The starting design is a nanobody of 118 residues that has no well-defined way of sitting on its target, the HTH CENPB-type domain of human Tigger transposable element-derived protein 2. Every structure and every verdict on binding here comes from prediction, not measurement.

The target sequence: KRKSMKSSTYEELDRVMIEWFNQQKTDGIPVSGTICAKQAKFFFDALGMEGDFNASSGWLTRFKQRHGIPKAA

The starting nanobody: EVQLVESGGGLVQPGGSLTLSCAASGFSGIPNYMAWYRQAPGKKRELVAGVSIDGGTSYMDSVKGRFTISRDNAKNSVYLQMNSLRAEDTAVYYCAAIIFSSDTKLYWGQGTLVTVSS

Backbone model:
Amino acid sequence: KRKSMKSSTYEELDRVMIEWFNQQKTDGIPVSGTICAKQAKFFFDALGMEGDFNASSGWLTRFKQRHGIPKAA
Amino acid sequence: EVQLVESGGGLVQPGGSLTLSCAASGFSGIPNYMAWYRQAPGKKRELVAGVSIDGGTSYMDSVKGRFTISRDNAKNSVYLQMNSLRAEDTAVYYCAAIIFSSDTKLYWGQGTLVTVSS
């Protein structure tokens, strides 16, 4: 089987993060890079994803760019 | 007050089936994500299955094809149909709910014991 747990789980992380981000926009709550990183770490852990989230920062960087989220202060 | 109340646990023989239920109350809306976790003695709590508000599901590999998660948004409830149970499925099963916010929260139930034994 070629697909890994990590590949499949990052697809789930992306989905829940998009849903969360859209909810914040609808509620008028600004999303900073710091808030985004905290939230991504929360879902990473809740989904049982293996590895070190900090080593996965490439996905987080691309997520922030796609949604216009400013870099951490 | 937010509450998650699990039911349906019990003793079952290998190959048997159980349906776990979890009723959520005290939420002002429908939880964005609901899930079942389990913890066996001496093991870490692990995600078993999850379901989003739009019906998307996920499962840990060892339960795929045997367990089915579903939710009833009108009753604010989540269910886990467990078939073809094995001894390694023995654990306390916890219902969980996630409410999206700027400080997203995870809510836990008290747990229901499932024992798979001859």
């Amino acid at each position: 089987k070629r697909k890994s747990m990590k590949s499949s789980t990052y697809e789930e992380l992306d989905r829940v993060m998009i849903e969360w981000f859209n909810q914040q926009k609808t509620d008028g709550i600004p999303v900073s890079g710091t808030i985004c990183a905290k939230q991504a770490k929360f879902f990473f852990d809740a989904l049982g994803m293996e590895g070190d989230f900090n080593a996965s920062s490439g996905w987080l960087t691309r997520f922030k760019q796609r949604h216009g989220i400013p870099k951490a202060a | 007050e937010v509450q998650l109340v699990e039911s349906g646990g019990g003793l079952v023989q290998p190959g048997g089936s159980l349906t776990l239920s979890c009723a959520a109350s005290g939420f002002s809306g429908i939880p964005n994500y609901m899930a079942w976790y389990r913890q066996a003695p001496g093991k870490k709590r692990e995600l078993v299955a999850g379901v989003s508000i739009d019906g998307g599901t996920s499962y840990m590999d060892s339960v795929k094809g045997r367990f089915t998660i579903s939710r009833d948004n009108a009753k604010n409830s989540v269910y886990l149909q467990m078939n073809s149970l094995r001894a390694e499925d023995t654990a306390v099963y916890y219902c969980a709910a996630i409410i999206f916010s700027s400080d997203t929260k995870l809510y836990w139930g008290q747990g229901t014991l499932v024992t798979v034994s001859s």

Residues are numbered sequentially along each chain, not by an antibody scheme. Each design makes replacements in the baseline, the best nanobody so far, whose binding loops are CDR1, CDR2 and CDR3.

The first design puts two aromatic side chains into CDR3, with Ser101Trp and Leu106Phe. Without a settled pose, neither original residue has contacts to report. The pair is predicted to be deleterious. The nanobody still cannot be placed reliably, so the structure offers no explanation.

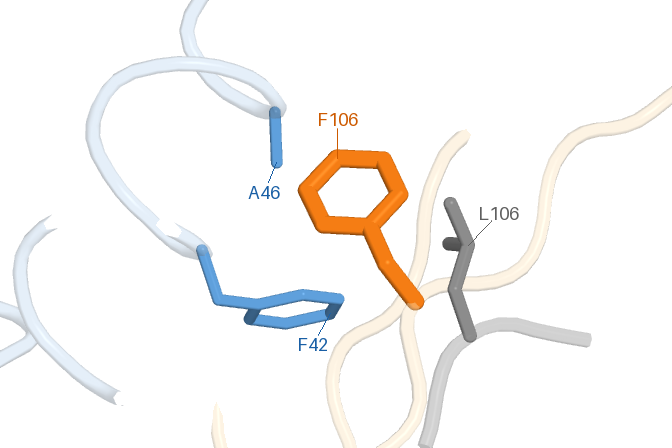
Leu106Phe near target Phe42 and Ala46, with the old side chain in gray, the new one in orange and target residues in blue. Here and below, any dashes link polar atoms that lie close in one sampled model; the text goes by what most predictions agree on, which may be fewer bonds.

Next come Met34Leu in CDR1 and Asp54Gly in CDR2, again at positions with no established partners. The predicted effect is neutral, and the baseline stays. Neither new residue keeps a steady hold on the target, which may be why so little changes.

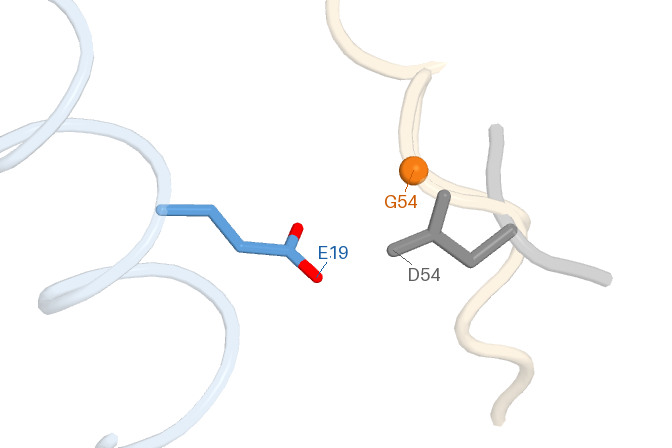
Asp54Gly beside target Glu19.

Asp54Asn, Phe100Leu and Thr104Phe remove a charge from CDR2 and shift an aromatic ring along CDR3, still in the unplaced starting design. The combination is computed to be unfavorable. No trustworthy pose emerges to show which replacement is responsible.

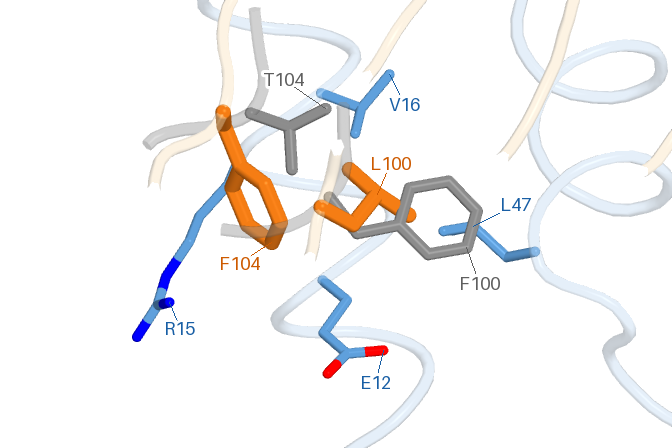
Thr104Phe and Phe100Leu, with the old binder laid onto the new pose, near target Glu12, Arg15, Val16 and Leu47.

Ser52Tyr in CDR2 and Ser102Pro in CDR3 replace two serines whose contacts are likewise unknown. This design is predicted to be beneficial and becomes the baseline. A pose now appears: Tyr52 lies against target Arg15 and Val16, while Pro102 rests on target Ile29 and makes a backbone hydrogen bond to Gln39. The tyrosine may supply packing surface and the proline may stiffen its loop, though their effects cannot be separated.

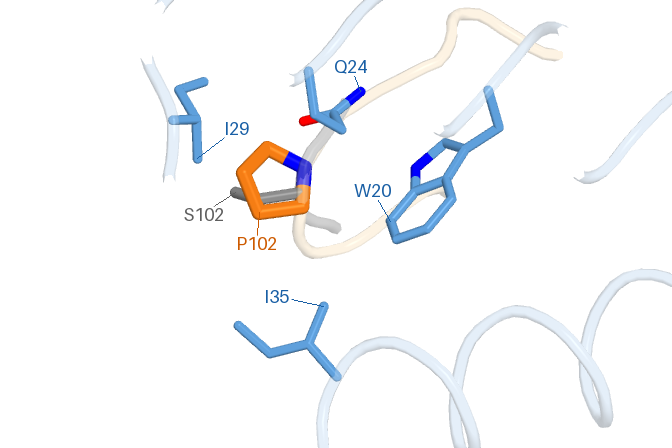
Ser102Pro among target Trp20, Gln24, Ile29 and Ile35.

In this baseline, Ser101 makes a backbone hydrogen bond to target Trp20, and Asp103 forms a salt bridge with target Lys38. Changing both, as Ser101Gln and Asp103Leu, is computed to be unfavorable, and the pose becomes uncertain again. Leucine cannot pair with a lysine's charge, which is one plausible cause, and glutamine may also crowd the loop.

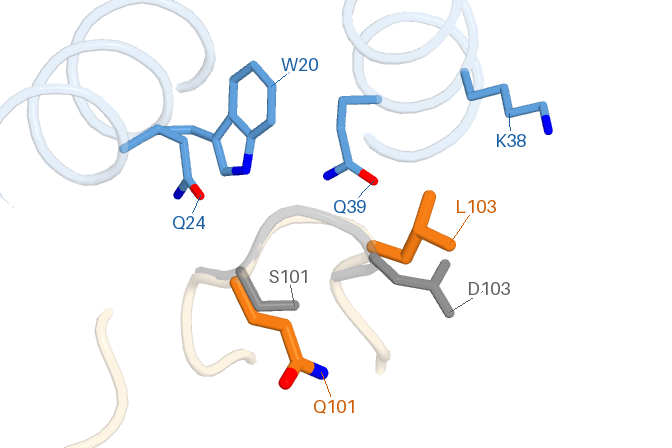
Ser101Gln and Asp103Leu with target Trp20, Gln24, Lys38 and Gln39.

Ser58Lys and Phe100Gln alter two very different positions. Ser58 only grazes target Glu12, whereas Phe100 nestles among target Val16, Glu19, Trp20, Gln23 and Phe43. The prediction is deleterious, with no dependable pose left. A polar glutamine is probably a poor substitute for a ring in that partly aromatic pocket, although the lysine could contribute too.

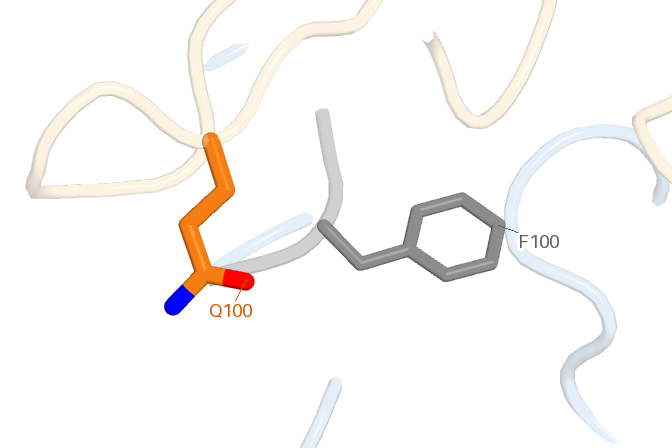
Phe100Gln, with the old binder laid onto the new pose and no target residue near enough to draw.

The next design combines Tyr52His, Gly56Asp and Lys105Tyr. Beforehand, Tyr52 leans on target Arg15 and Val16, Gly56 brushes that same arginine, and Lys105 just reaches target Phe42. Together they are computed to be favorable, and all three carry forward. His52 hydrogen bonds to target Glu12 and Glu19 and lies against Arg15, Asp56 forms a salt bridge with that arginine, and Tyr105 finds no lasting partner. The added polar contacts may help, but CDR3 also rearranges its contacts, so no single replacement earns the credit.

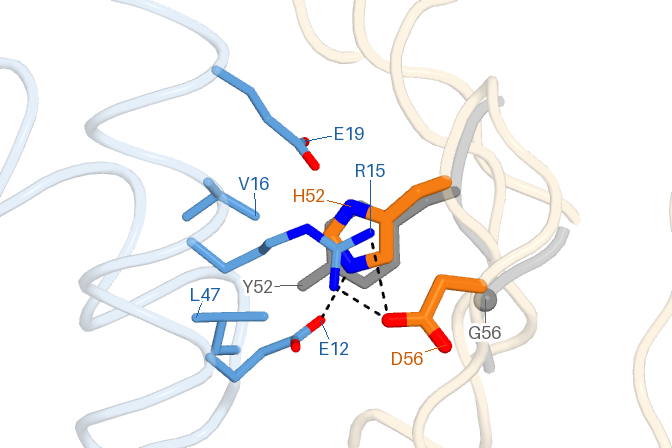
Tyr52His and Gly56Asp facing target Glu12, Arg15, Val16 and Glu19.

Thr104Ser trims a residue that hydrogen bonds to target Gln39 and presses against Gln39 and Phe42, while Tyr105Lys restores lysine where the tyrosine has no steady contact. The result is predicted to be beneficial, making this the new baseline. Ser104 keeps the hydrogen bond and the contact with target Phe42, which Lys105 lightly touches. Ser101 regains target Trp20, and Pro102 regains target Ile29 and Gln39, so the gain may come from how the whole loop settles.

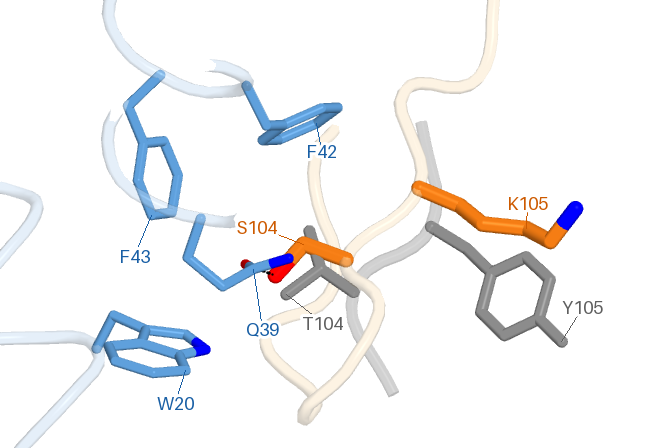
Thr104Ser and Tyr105Lys with target Trp20, Gln39, Phe42 and Phe43.

Asn32Leu changes a CDR1 residue at the edge of target Gln23, and Pro102Tyr changes the proline that meets target Ile29 and Gln39. This pair is predicted to be strongly deleterious. The nanobody loses its defined placement, perhaps because tyrosine is too bulky for the proline's site, though the loss of a polar group at position 32 may also matter.

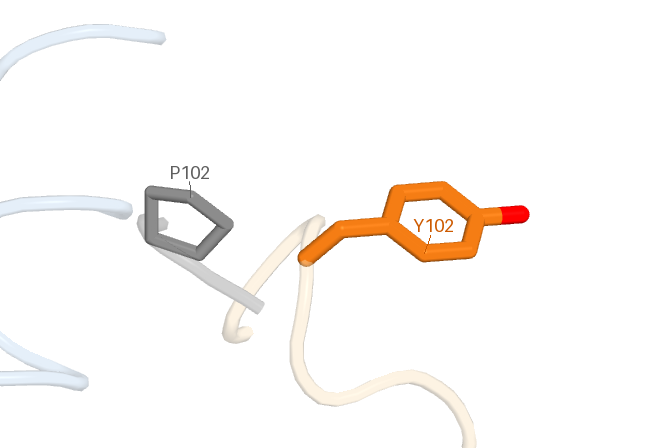
Pro102Tyr, with the old binder laid onto the new pose and no target residue within drawing range.

Met34Leu returns, now with His52Ser. Met34 makes no regular contact, while His52 bonds to target Glu12 and Glu19 and lies along Arg15. The design is computed to be unfavorable. Leu34 stays out of the interface, Ser52 keeps only the hydrogen bond to target Glu19, and Asp56 loses its salt bridge and sits near that same glutamate. Removing the ring at position 52 seems the likelier cause, since Met34Leu is also part of an earlier neutral design.

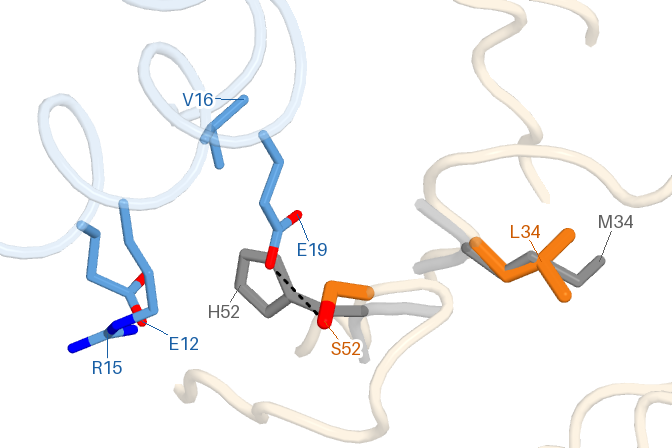
His52Ser and Met34Leu, shown with target Glu12, Arg15, Val16 and Glu19.

Another design joins His52Ser to Gly29Ser and Pro102Ser. Gly29 in CDR1 has no stable partner, His52 holds the two target glutamates, and Pro102 meets target Ile29 and Gln39. The predicted effect is deleterious. Ser29 finds no partner either, Ser52 hardly reaches target Glu19, and Ser102 keeps the backbone bond but not the packing. The Asp56 salt bridge disappears again, suggesting that a ring at position 52 helps hold CDR2 in place.

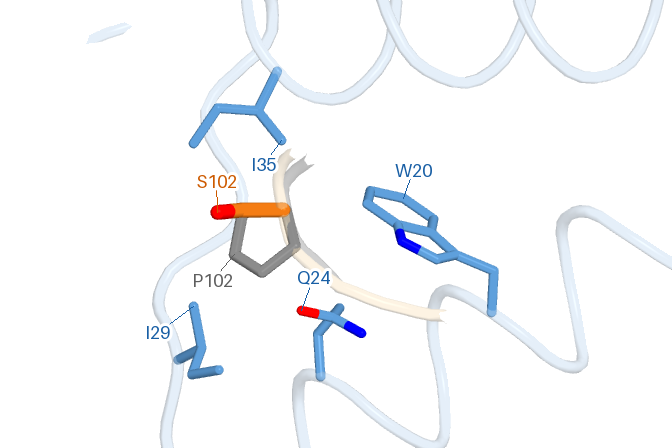
Pro102Ser beside target Trp20, Gln24, Ile29 and Ile35.

Gly29Ser is then paired with His52Tyr, changing the same uninvolved glycine and the same glutamate-bonding histidine. This design is computed to be favorable, and both replacements join the baseline. Tyr52 gives up the hydrogen bonds but spreads across target Arg15, Val16 and Glu19, and Ser104 adds a backbone bond to target Gln39. Ser29 still has no steady contact, so broad packing by the larger ring is the more plausible explanation, though it is not tested alone.

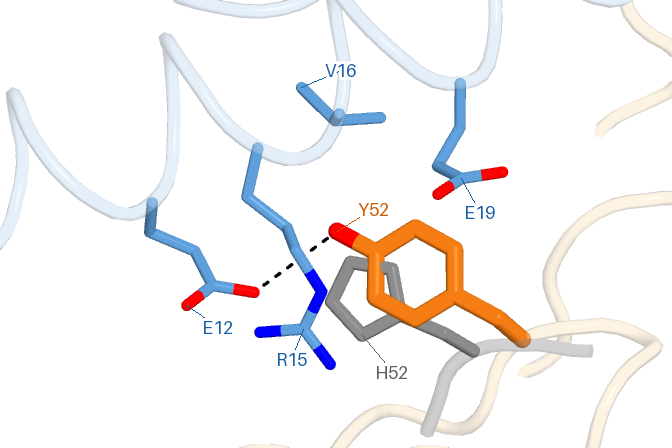
His52Tyr against target Glu12, Arg15, Val16 and Glu19.

Asp56Ser removes the charge that pairs with target Arg15, and Ser101Gly strips the side chain from a residue with a backbone bond to target Trp20. The outcome is predicted to be neutral, so neither is kept. Ser56 hydrogen bonds to the arginine, and Gly101 preserves the backbone bond. Both links survive in some form, which probably explains the tolerance.

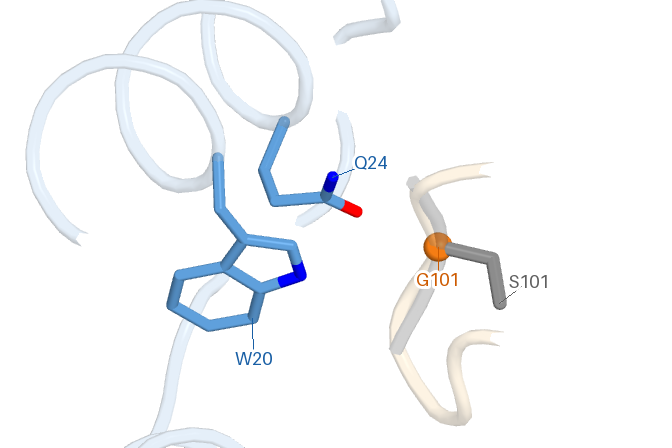
Ser101Gly next to target Trp20 and Gln24.

Phe100Leu and Lys105Phe take a ring out of the pocket around target Trp20 and Phe43 and add one where lysine skims target Phe42. The exchange is computed to be strongly unfavorable, and no reliable pose remains. Every design that replaces Phe100 fares worse, which suggests that the pocket needs the size and flatness of a ring, although each carries other replacements too.

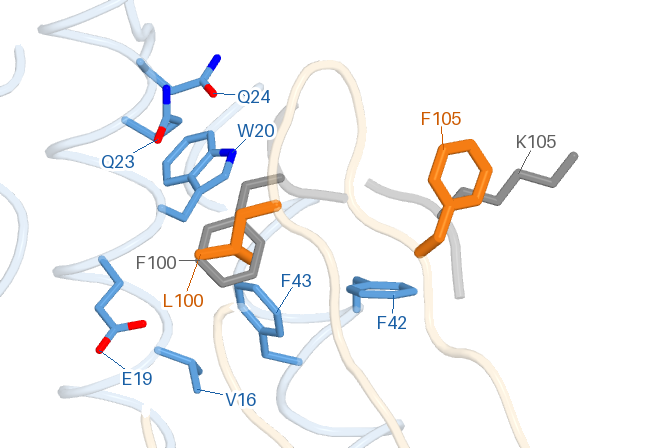
Phe100Leu and Lys105Phe with target residues including Val16, Trp20, Phe42 and Phe43.

Tyr52Phe, Asp56Ser and Leu106Gln act on the tyrosine covering target Arg15, Val16 and Glu19, the aspartate paired with Arg15, and a leucine resting on target Phe42. The trio is predicted to be deleterious. Phe52 and Gln106 keep their predecessors' partners and Ser56 hydrogen bonds to the arginine, so the contacts explain little, beyond Pro102 slipping off target Ile35. Polar glutamine may suit the target's phenyl ring less well than leucine, or the tyrosine hydroxyl may matter.

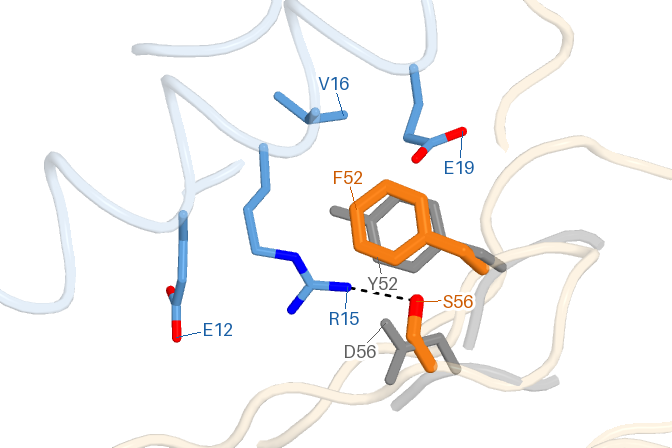
Tyr52Phe and Asp56Ser near target Glu12, Arg15, Val16 and Glu19.

Tyr52Glu and Asp56Tyr effectively swap the ring and the acid that both contact target Arg15. The swap is computed to be unfavorable. Glu52 takes over the salt bridge but lies close to the like charge of target Glu12, while Tyr56 simply rests on the arginine. Phe100 also stops packing against target Val16 and Gln23. Repulsion and poorer packing are both plausible costs.

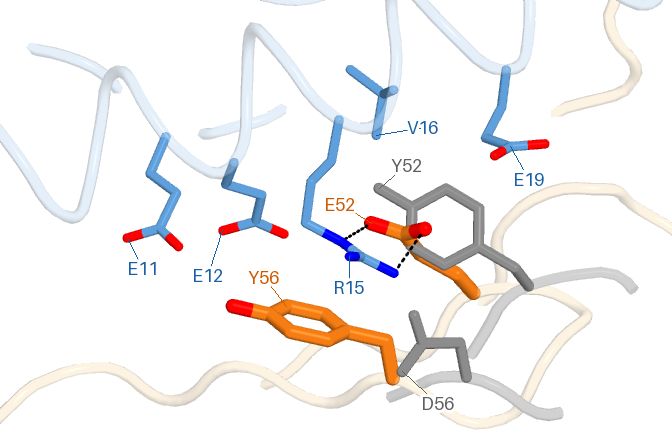
Tyr52Glu and Asp56Tyr with target Glu11, Glu12, Arg15, Val16 and Glu19.

Asp56Gly and Pro102Ser restore two starting residues, replacing the salt bridge partner of target Arg15 and the proline seated on target Ile29 and Ile35. The prediction is neutral, and the baseline is unchanged. Gly56 scarcely meets the arginine, but Ser102 still touches target Ile35 and makes backbone bonds to Gln24 and Gln39. Tyr52 and Ser58 also gain contact with target Glu12, so new interactions may offset those lost.

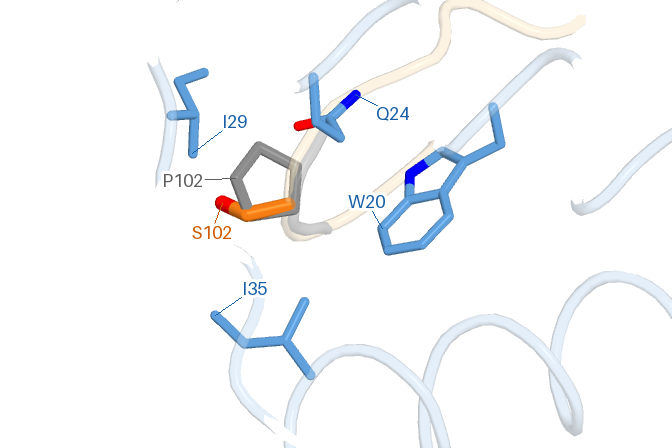
Pro102Ser surrounded by target Trp20, Gln24, Ile29 and Ile35.

Asn32His, Ser58Lys and Pro102Val change an asparagine hydrogen bonded to target Gln23, a serine on the fringe of target Glu12, and the proline on the two target isoleucines. This design is predicted to be strongly deleterious. The local contacts do not show why: His32 keeps the hydrogen bond, Lys58 gains a salt bridge with target Glu12, and Val102 touches both isoleucines. Tyr52, however, leaves target Arg15 and Glu19 for target Leu47, so the new contacts may come at the price of a displaced CDR2.

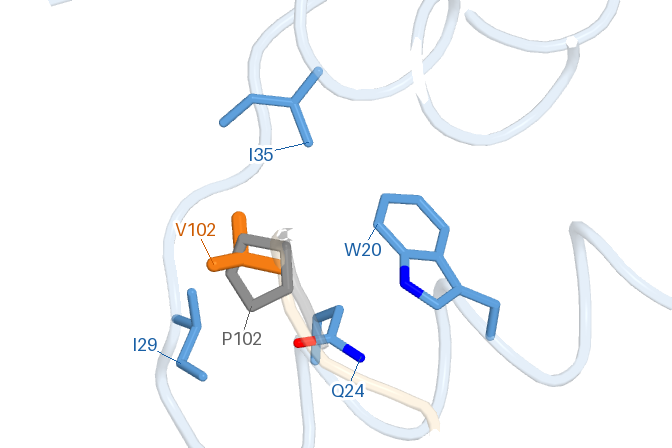
Pro102Val among target Trp20, Gln24, Ile29 and Ile35.

The best design overall is the baseline set by Gly29Ser and His52Tyr. It differs from the start by Gly29Ser, Ser52Tyr, Gly56Asp, Ser102Pro and Thr104Ser. Together these are computed to be strongly favorable, though the modelled interface is only moderately certain.

Its sequence: EVQLVESGGGLVQPGGSLTLSCAASGFSSIPNYMAWYRQAPGKKRELVAGVYIDGDTSYMDSVKGRFTISRDNAKNSVYLQMNSLRAEDTAVYYCAAIIFSPDSKLYWGQGTLVTVSS

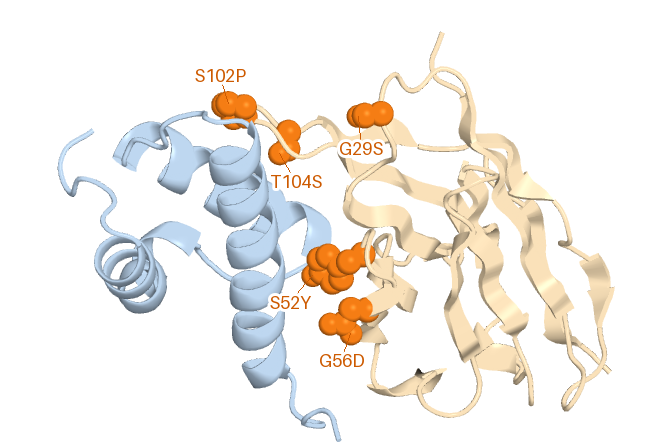
The whole final complex, with the target in pale blue, the binder in pale orange and side chains that differ from the start as orange spheres.

For this target, the predictions favor a binder that brings two aromatic rings to its helices. Phe100 fills the pocket formed by target Val16, Glu19, Trp20, Gln23 and Phe43, and Tyr52 covers target Arg15, Val16 and Glu19. Histidine is workable at position 52, but designs that put serine or glutamate in place of the ring fare worse. The binder's hydrophobic Ile98 and Leu106 extend the interface over target Phe42, while its framework residues Tyr37 and Leu47 meet target Ala46 and Leu47, respectively.

Around the rings, the predictions favor compact side chains and polar links: serine or glycine at 101, proline or serine at 102, Ser104 bonding to target Gln39, Asp103 pairing with target Lys38, and Asn32 bonding to target Gln23. Asp56 suits target Arg15, but its salt bridge appears dispensable. The changes to avoid, judged from replacements made in groups, are removing either ring, adding bulk at 101 or 102, giving up the charge at 103, and placing lysine at 58. An extra salt bridge is no guarantee of better predicted binding, particularly when a ring loses its seat.